# Side-chain preferences of a minibinder against carbon monoxide dehydrogenase subunit G

A proline in a short loop between two strands marked the binding site on the target, carbon monoxide dehydrogenase subunit G from Pseudomonadota. The site also included a valine, several helical leucines and many lysines and arginines.

Target sequence: MELSDEIRISAPKDVVYAALNNPEVLQKCIPGCEELIKHSDAELEAKVVLKVGPVKARFNGDVQLDTAGAPDQFSLTGKGNGGAAGHAKGGADVTLTADGDETILRYEAKAQIGGKLAQLGSRLIQSTAKKLAAKFFKSFADVMAEDGVA

Starting sequence of the 93-residue minibinder: QYNFTAEETAEAQDAILELLGDEEFATDDEEGTEEERQEYLRELQRRFRRLVRRLRRRGISPRVILLFRILLGRILRAVFGLNDREIRRFLYN

Here is the predicted structure of the unmutated complex.
């Protein structure tokens, strides 16, 4: 599964970067997220409940961050375990570019899906991933707009 | 033994997405009762039959509809644990 997109965010780059590394913001924005713990600058742990086609699945996930290119870019790698429903591993590369008082966010993500969920096929998995990403960035944009209201 | 093209495969997978992609039409894999699971499968079968009729009216090739049935059969086995007899009954009545 591969997914990429470009999103305009109504906030300065350093504000966007800080928010993307804020576990309170991330927990609000990640669909189905019940728990998000930032163990360090480079390590997150999450519990997420997702519906993928006919299956409601509970995932425990671990994510490693590489922030050597901060605040212009970062990468993540991660794995998720949903028990009988399946498992996933993958990563993403994120680039932030300033455009005046706004930020252009570009990402490329790849994941390998196994178990029951993999049997659903690539179109359904891709569609679900696209919807989850869209929900995340809609929520994120709303949070960024709240900070801009004063 | 079928050598489906990439286009035929994409069309069949689009049919899977149309059948199964409704987030509100899902069953709990770990917490659902057997009765809830069977009710879900009955409704899924009704949706499947309607979709096949729509695909035929749209002129979708019999090869794509065959591949759609094959893919759904694999899902019924892997996700819902149906055996070959149950799958055949589901797909063909």
């Amino acid at each position: 599964m591969e997914l990429s997109d470009e999103i305009r965010i109504s906030a300065p780059k350093d504000v966007v970067y800080a928010a993307l590394n804020n576990p309170e913001v991330l927990q609000k924005c990640i669909p189905g997220c019940e728990e998000l713990i930032k163990h360090s600058d480079a390590e997150l742990e999450a519990k997420v409940v997702l519906k993928v086609g006919p299956v409601k699945a509970r995932f425990n996930g671990d994510v490693q961050l590489d922030t050597a290119g901060a605040p212009d870019q970062f990468s993540l790698t991660g794995k998720g375990n949903g028990g009988a429903a399946g498992h996933a591993k993958g990563g993403a590369d994120v680039t932030l570019t300033a455009d005046g008082d706004e930020t252009i966010l570009r990402y490329e993500a790849k994941a390998q899906i196994g178990g029951k969920l993999a049997q659903l096929g690539s179109r359904l998995i891709q569609s679900t991933a696209k919807k989850l990403a869209a929900k995340f960035f809609k929520s994120f944009a709303d949070v960024m707009a709240e900070d801009g209201v004063a | 033994q079928y050598n489906f093209t990439a286009e035929e495969t994409a069309e069949a997978q689009d049919a899977i997405l149309e059948l199964l992609g409704d987030e509100e039409f899902a069953t709990d894999d770990e917490e659902g009762t057997e009765e809830e699971r069977q009710e879900y499968l009955r409704e899924l079968q009704r949706r499947f039959r309607r979709l096949v009729r729509r695909l035929r009216r749209r002129g979708i090739s019999p090869r794509v509809i065959l591949l759609f049935r094959i893919l759904l059969g694999r899902i019924l086995r892997a996700v819902f644990g149906l055996n070959d007899r149950e799958i055949r009954r589901f797909l063909y009545n």

In the starting model, binder residues L20, A26, Y40 and F80 surrounded that proline, target P54. The binder's first helix lay against target R123 and L124, the following loop reached target K135 and K116, and the third helix met target V55, Q119 and L120.

All structures and outcomes came from prediction, and none was checked by experiment. Each trial altered the incumbent, meaning the best design so far, and was judged against it. Every change refers to a binder residue.

## The binder loop and the target's basic residues

Trial 1 introduced D29L, replacing an aspartate that formed a salt bridge with target K116. The predicted effect was positive, and the variant became the incumbent. The leucine rested against target V55, while binder D28, E30 and E31 gained contacts with target K56, the A84 backbone and R58, respectively. Binder Q13 lost a hydrogen bond to the target S122 backbone. A nonpolar side chain beside V55 probably helped settle the loop along the target strand.

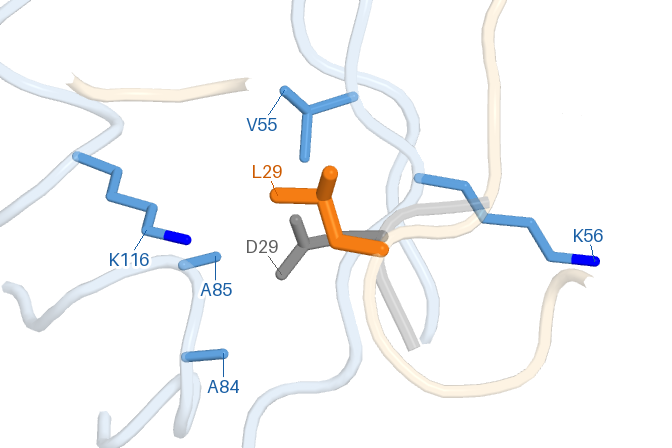
D29L is shown with target V55, K56, A84, A85 and K116, with the old side chain gray, the new one orange and target residues blue. Each close-up shows one of several predicted models, with close polar atoms joined by dashes; the text goes by what most predictions agree on, which may be fewer bonds.

Trial 2 combined E23D/E30T. Binder E23 had only grazed target K51 and K131, and E30 had hydrogen-bonded to the target A84 backbone. The pair had a negative predicted effect and was dropped. Although D23 formed salt bridges with target K131 and K135, T30 lost the hydrogen bond and made only marginal contacts. That loss may have outweighed the new charge pairs, but neither change was tested alone.

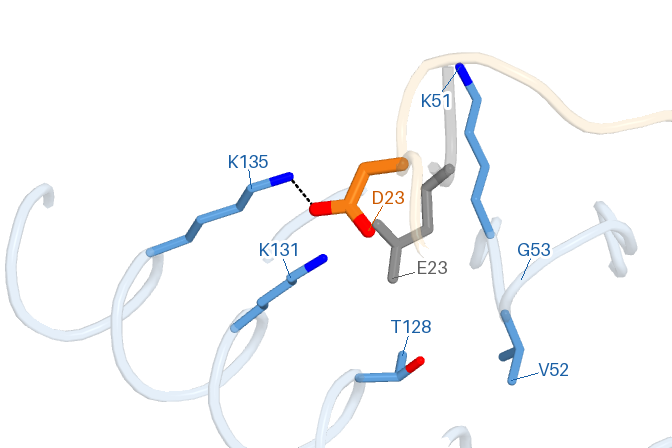
E23D is shown with target K51, G53, K131 and K135.

In trial 3, A26D/E31W replaced an alanine nestled against target K51, P54 and V55 and a glutamate paired with target R58. The predicted effect was negative. Binder D26 formed a salt bridge with K51 but left P54 and V55, and W31 lay against target K56 and R58 with no charge to offer. Binder T27 also lost its backbone hydrogen bonds to target P54 and K56, suggesting that one or both changes disturbed the loop's alignment.

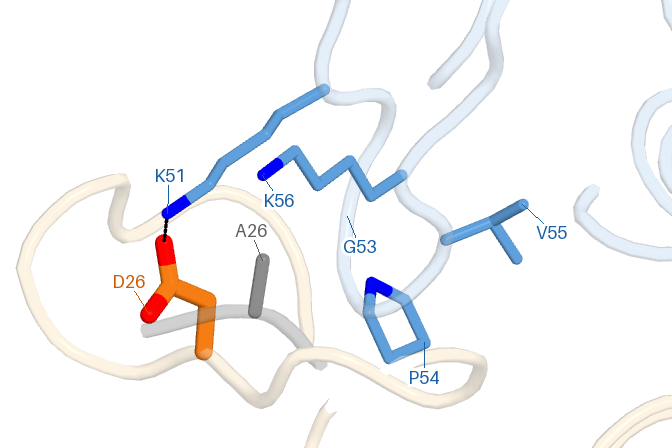
A26D is shown with target K51, P54, V55 and K56.

Trial 4 made the charge reversal E30K at the glutamate bonded to the target A84 backbone. Its predicted effect was strongly negative. The lysine found no stable partner, and binder E31 and V79 lost their packing against target R58 and K116, respectively. Repulsion between the new positive charge and nearby R58 was a likely cause.

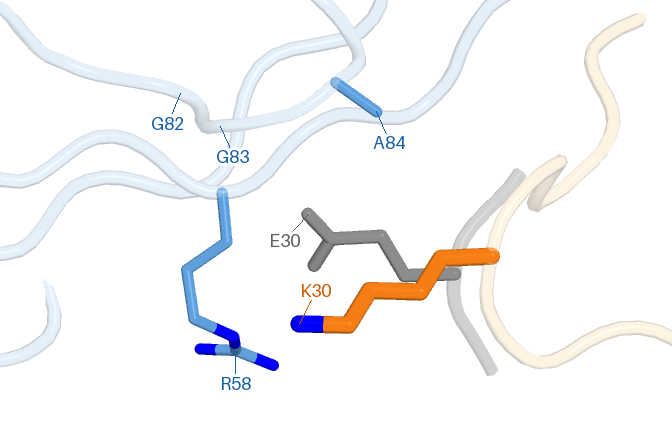
E30K is shown with target R58, G82, G83 and A84.

## Around the target's proline loop

Trial 5 tested Y40F in the second helix, where the tyrosine leaned on target P54. The predicted effect was neutral, and the incumbent kept its tyrosine. Phenylalanine preserved the proline contact, which suggested that the ring mattered more than the hydroxyl.

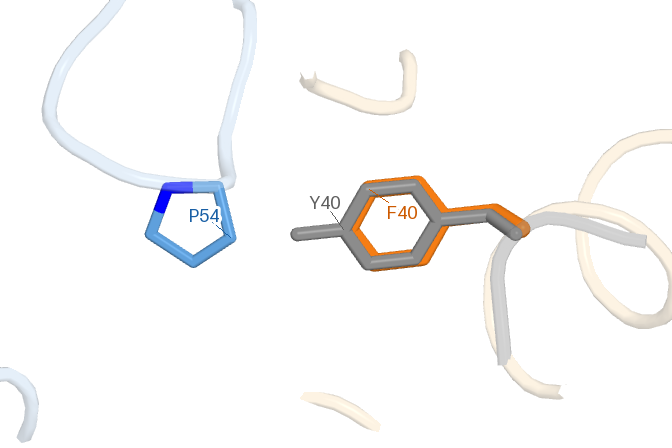
Y40F is shown beside target P54.

A26G, in trial 6, removed the methyl group from the alanine touching target K51, P54 and V55. The change was negative in its predicted effect. Glycine only brushed P54, and binder D28 stopped packing against target K56. The methyl probably filled a small nonpolar space, and glycine may also have loosened the loop.

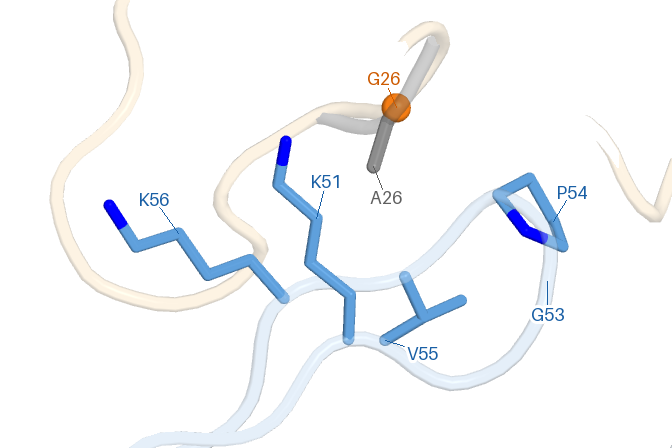
A26G is shown with target K51, P54, V55 and K56.

Trial 7 made D22S at a loop residue in faint contact with target G53. A negative predicted effect followed, so aspartate stayed. Serine made the same faint contact, leaving the result unexplained by contacts. Loss of negative charge near a basic surface was one possibility.

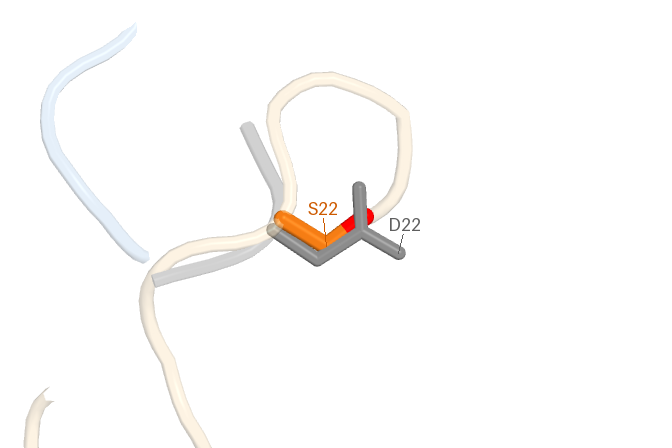
D22S is shown with no target residue close enough to be drawn.

Trial 8 introduced E30W/V79Y, where the glutamate had bonded to the target A84 backbone and the valine had touched target K116. The predicted effect was strongly negative. The binder could not be placed reliably on the target, so no new contacts could be interpreted. Either bulky ring, or the lost charge, could have been responsible.

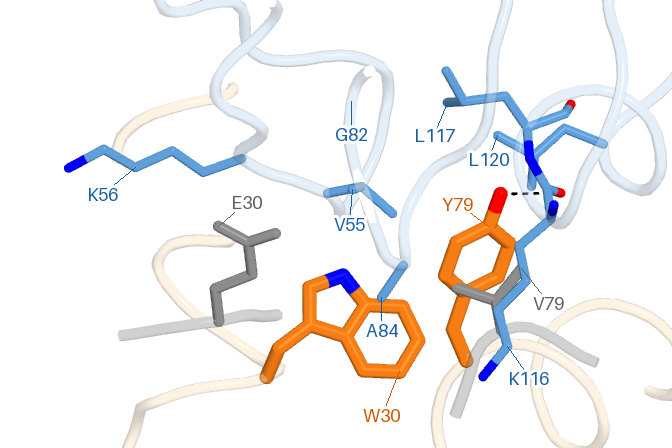
E30W/V79Y is shown with target V55, K56, A84, K116, L117 and L120.

## The first helix and the adjoining loop

Trial 9 paired L17V/T27Y. Binder L17 had contacted target L124 and S127, and T27 had made backbone hydrogen bonds with target P54 and K56. Together the changes had a positive predicted effect, and both entered the incumbent. V17 sat against target R123 and L124, and Y27 kept the backbone bonds.

Nearby, binder L29 gained a backbone bond to target K56 and contact with target A85. Binder E30 exchanged its bond to target A84 for a salt bridge with R58, while binder A26 lost contact with P54. A closer fit between loop and strand may have explained the gain, which could not be assigned to either change alone.

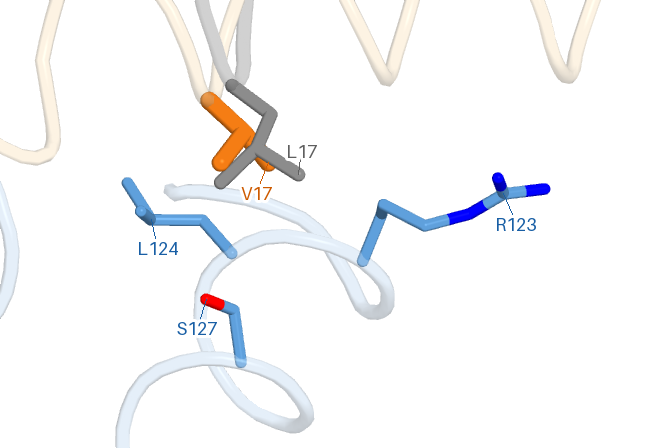
L17V is shown with target R123, L124 and S127.

In trial 10, G21D added a side chain where the glycine backbone had hydrogen-bonded to target K131. The predicted effect was negligible, and glycine was retained. The aspartate touched target L124, hydrogen-bonded to S127 and formed a salt bridge with K131. The cost of stripping water from these polar groups may have offset the new interactions.

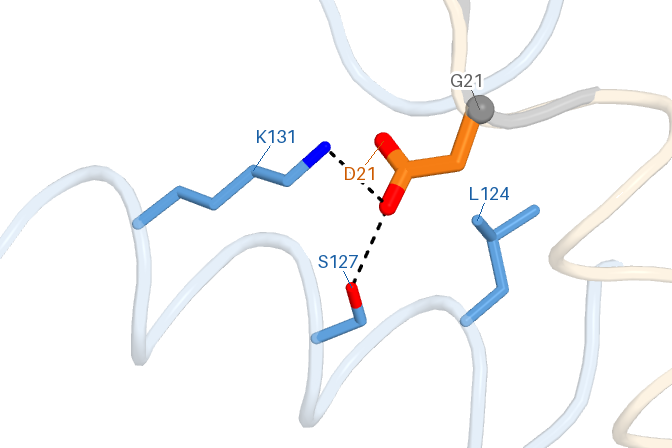
G21D is shown with target L124, S127 and K131.

## The third helix and the target's nonpolar patch

Trial 11 placed A78K at an alanine resting on target Q119. With a neutral predicted effect, it left the incumbent in place. The lysine also lay against Q119, and its extra length and charge apparently found no further partner.

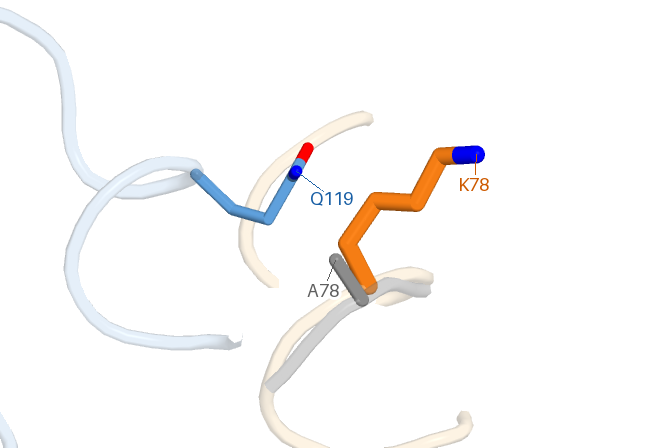
A78K is shown beside target Q119.

Trial 12 made V79F, at a valine that by then only skimmed target V55, K116 and L120. The predicted effect was positive, and the change was carried forward. The phenylalanine packed against target P54, V55, K116, L117 and L120, and binder Q13 gained hydrogen bonds to target S122 and R123. The ring probably filled a nonpolar gap between the target's proline loop and helix that valine was too short to span.

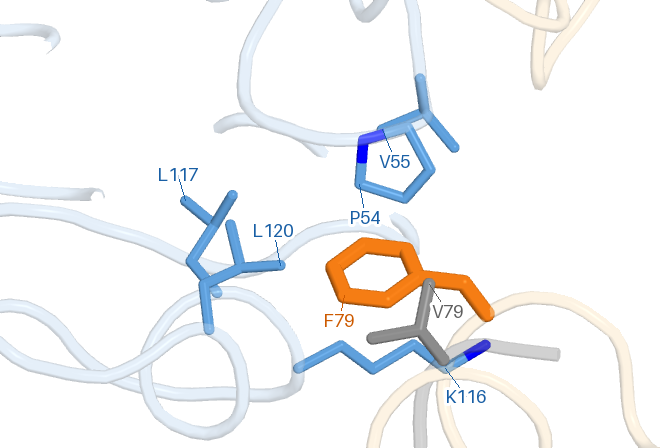
V79F is shown with target P54, V55, K116, L117 and L120.

In trial 13, L29M/F79E replaced that phenylalanine along with the leucine that touched target V55 and A85 and bonded to the K56 backbone. This combination had a strongly negative predicted effect. M29 kept only the V55 contact, and E79 kept only K116 and L120. Binder Q13 and Y40 also lost hydrogen bonds to the target backbone. A carboxylate in a nonpolar patch was the likelier cause, although this trial alone could not separate the changes.

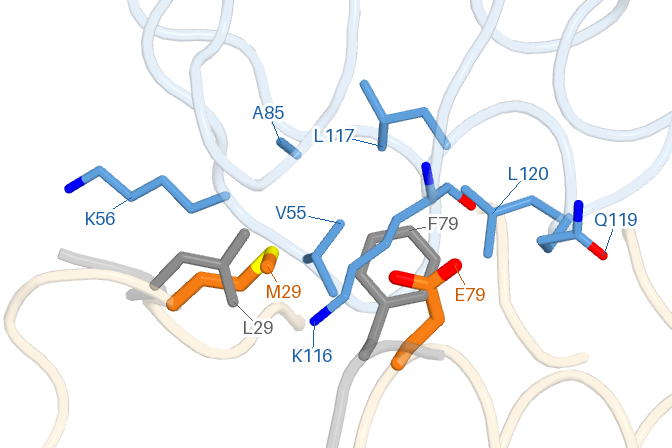
L29M/F79E is shown with target V55, K56, A85, K116, L117 and L120.

## Along the target strand

Trial 14 tested L20F/L29P. Binder L20 had contacted target G53, P54 and L124 and made a backbone bond to K51, while L29 had engaged target V55, K56 and A85. The predicted effect was neutral, and neither change was kept. F20 lost L124 but held its other contacts. P29 still touched V55 but lost A85 and the K56 backbone bond, consistent with proline's lack of an amide hydrogen. Binder D22, D28 and E31 also lost interactions, while V17 gained target S127. The contacts did not explain why these losses were tolerated.

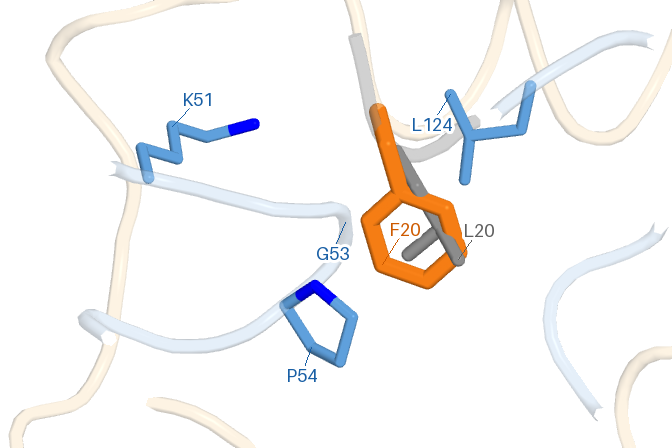
L20F is shown with target K51, G53, P54 and L124.

Y27F, in trial 15, altered a residue bonded through its backbone to target P54 and K56. No appreciable predicted effect resulted, and tyrosine stayed. Phenylalanine kept the same bonds, so the hydroxyl appeared dispensable.

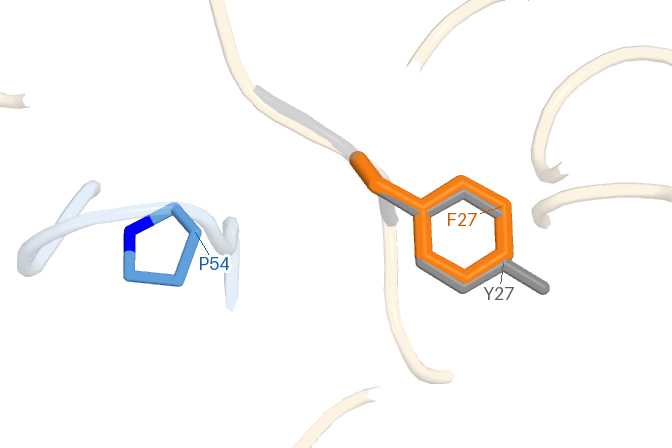
Y27F is shown beside target P54.

Trial 16 made L29M alone, at the leucine contacting target V55, A85 and the K56 backbone. The predicted effect was neutral, so leucine remained. Methionine preserved those interactions and also reached target A84, apparently serving as an equivalent nonpolar side chain. This pointed to F79E as the main liability in trial 13.

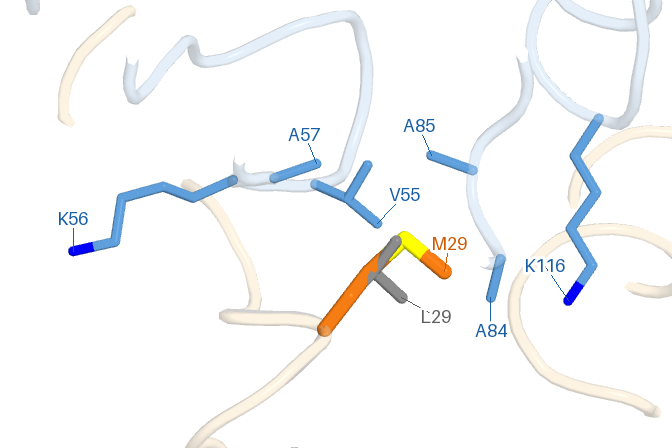
L29M is shown with target V55, K56, A84 and A85.

## The second and third helices

Trial 17 applied Y40F to an incumbent in which the tyrosine both touched target P54 and hydrogen-bonded to its backbone. As before, the predicted effect was neutral and the change was not kept. The ring contact survived without the hydrogen bond, while binder F79 lost P54 and binder A10 gained target R123. The hydroxyl seemed to add little even when it had a partner.

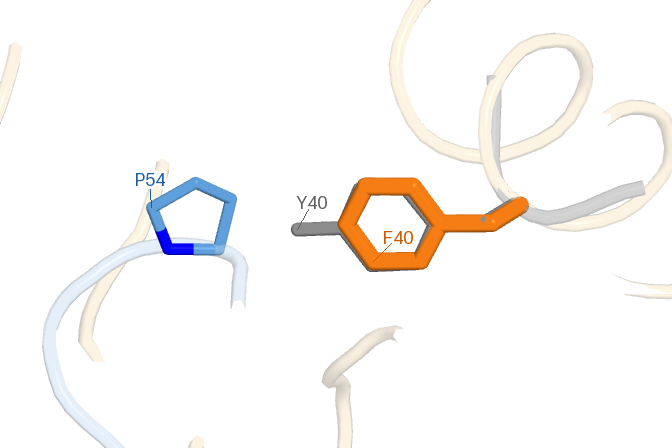
Y40F is shown with target P54.

Trial 18 introduced R74Q at an arginine that scarcely reached target Q119. Its predicted effect was negligible, and the incumbent stood. Glutamine was equally peripheral, and binder A78 lost its packing against target K116. Position 74 probably lay too near the edge of the interface for this change to matter.

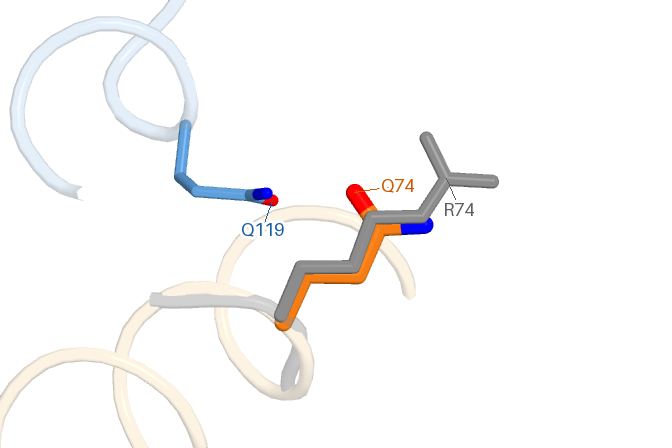
R74Q is shown beside target Q119.

## The complete interface

The best design was the incumbent from trial 12, carrying L17V/T27Y/D29L/V79F. It ranked far above the starting design, and its interface was predicted with confidence.

Final sequence: QYNFTAEETAEAQDAIVELLGDEEFAYDLEEGTEEERQEYLRELQRRFRRLVRRLRRRGISPRVILLFRILLGRILRAFFGLNDREIRRFLYN

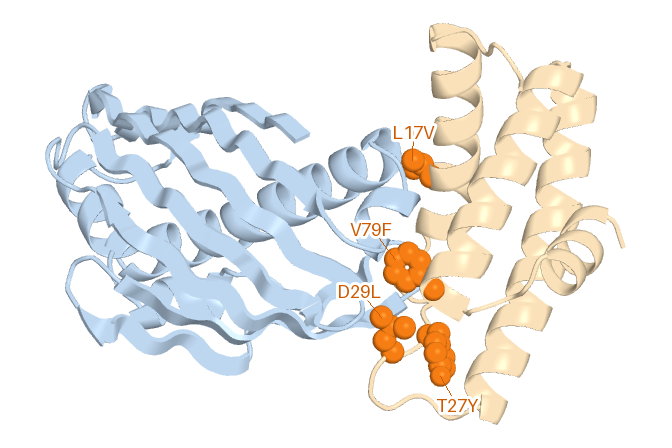
The final complex is shown with the target pale blue, the binder pale orange and the side chains that differ from the start as orange spheres.

The predictions favored a binder that enclosed target P54 and V55 in nonpolar side chains. The clearest single gains came from phenylalanine at binder position 79, which also reached target L117 and L120, and from leucine at 29, where methionine served about as well. Alanine suited position 26, and either tyrosine or phenylalanine suited 40. Both rings were also accepted at 27, which bonded through its backbone, although the benefit of V17 and Y27 was established only as a pair.

Around this core, the favored design set an acidic loop against the basic target, with binder D28, E30 and E31 pairing with target R58 and binder E23 with target K135. Aspartate was preferred to serine at binder position 22. In the first helix, Q13, D14, V17 and L20 covered target G121 to L124. Binder Q13 and D14, like I75 and F80, made contacts but were never varied.

The predictions disfavored lysine at binder position 30, glycine at 26 and, most likely, a negative charge at 79, as well as the pairs E23D/E30T, A26D/E31W and E30W/V79Y. Added salt bridges did not reliably improve predicted binding, whereas well-fitted nonpolar contact near target V55 was repeatedly favored.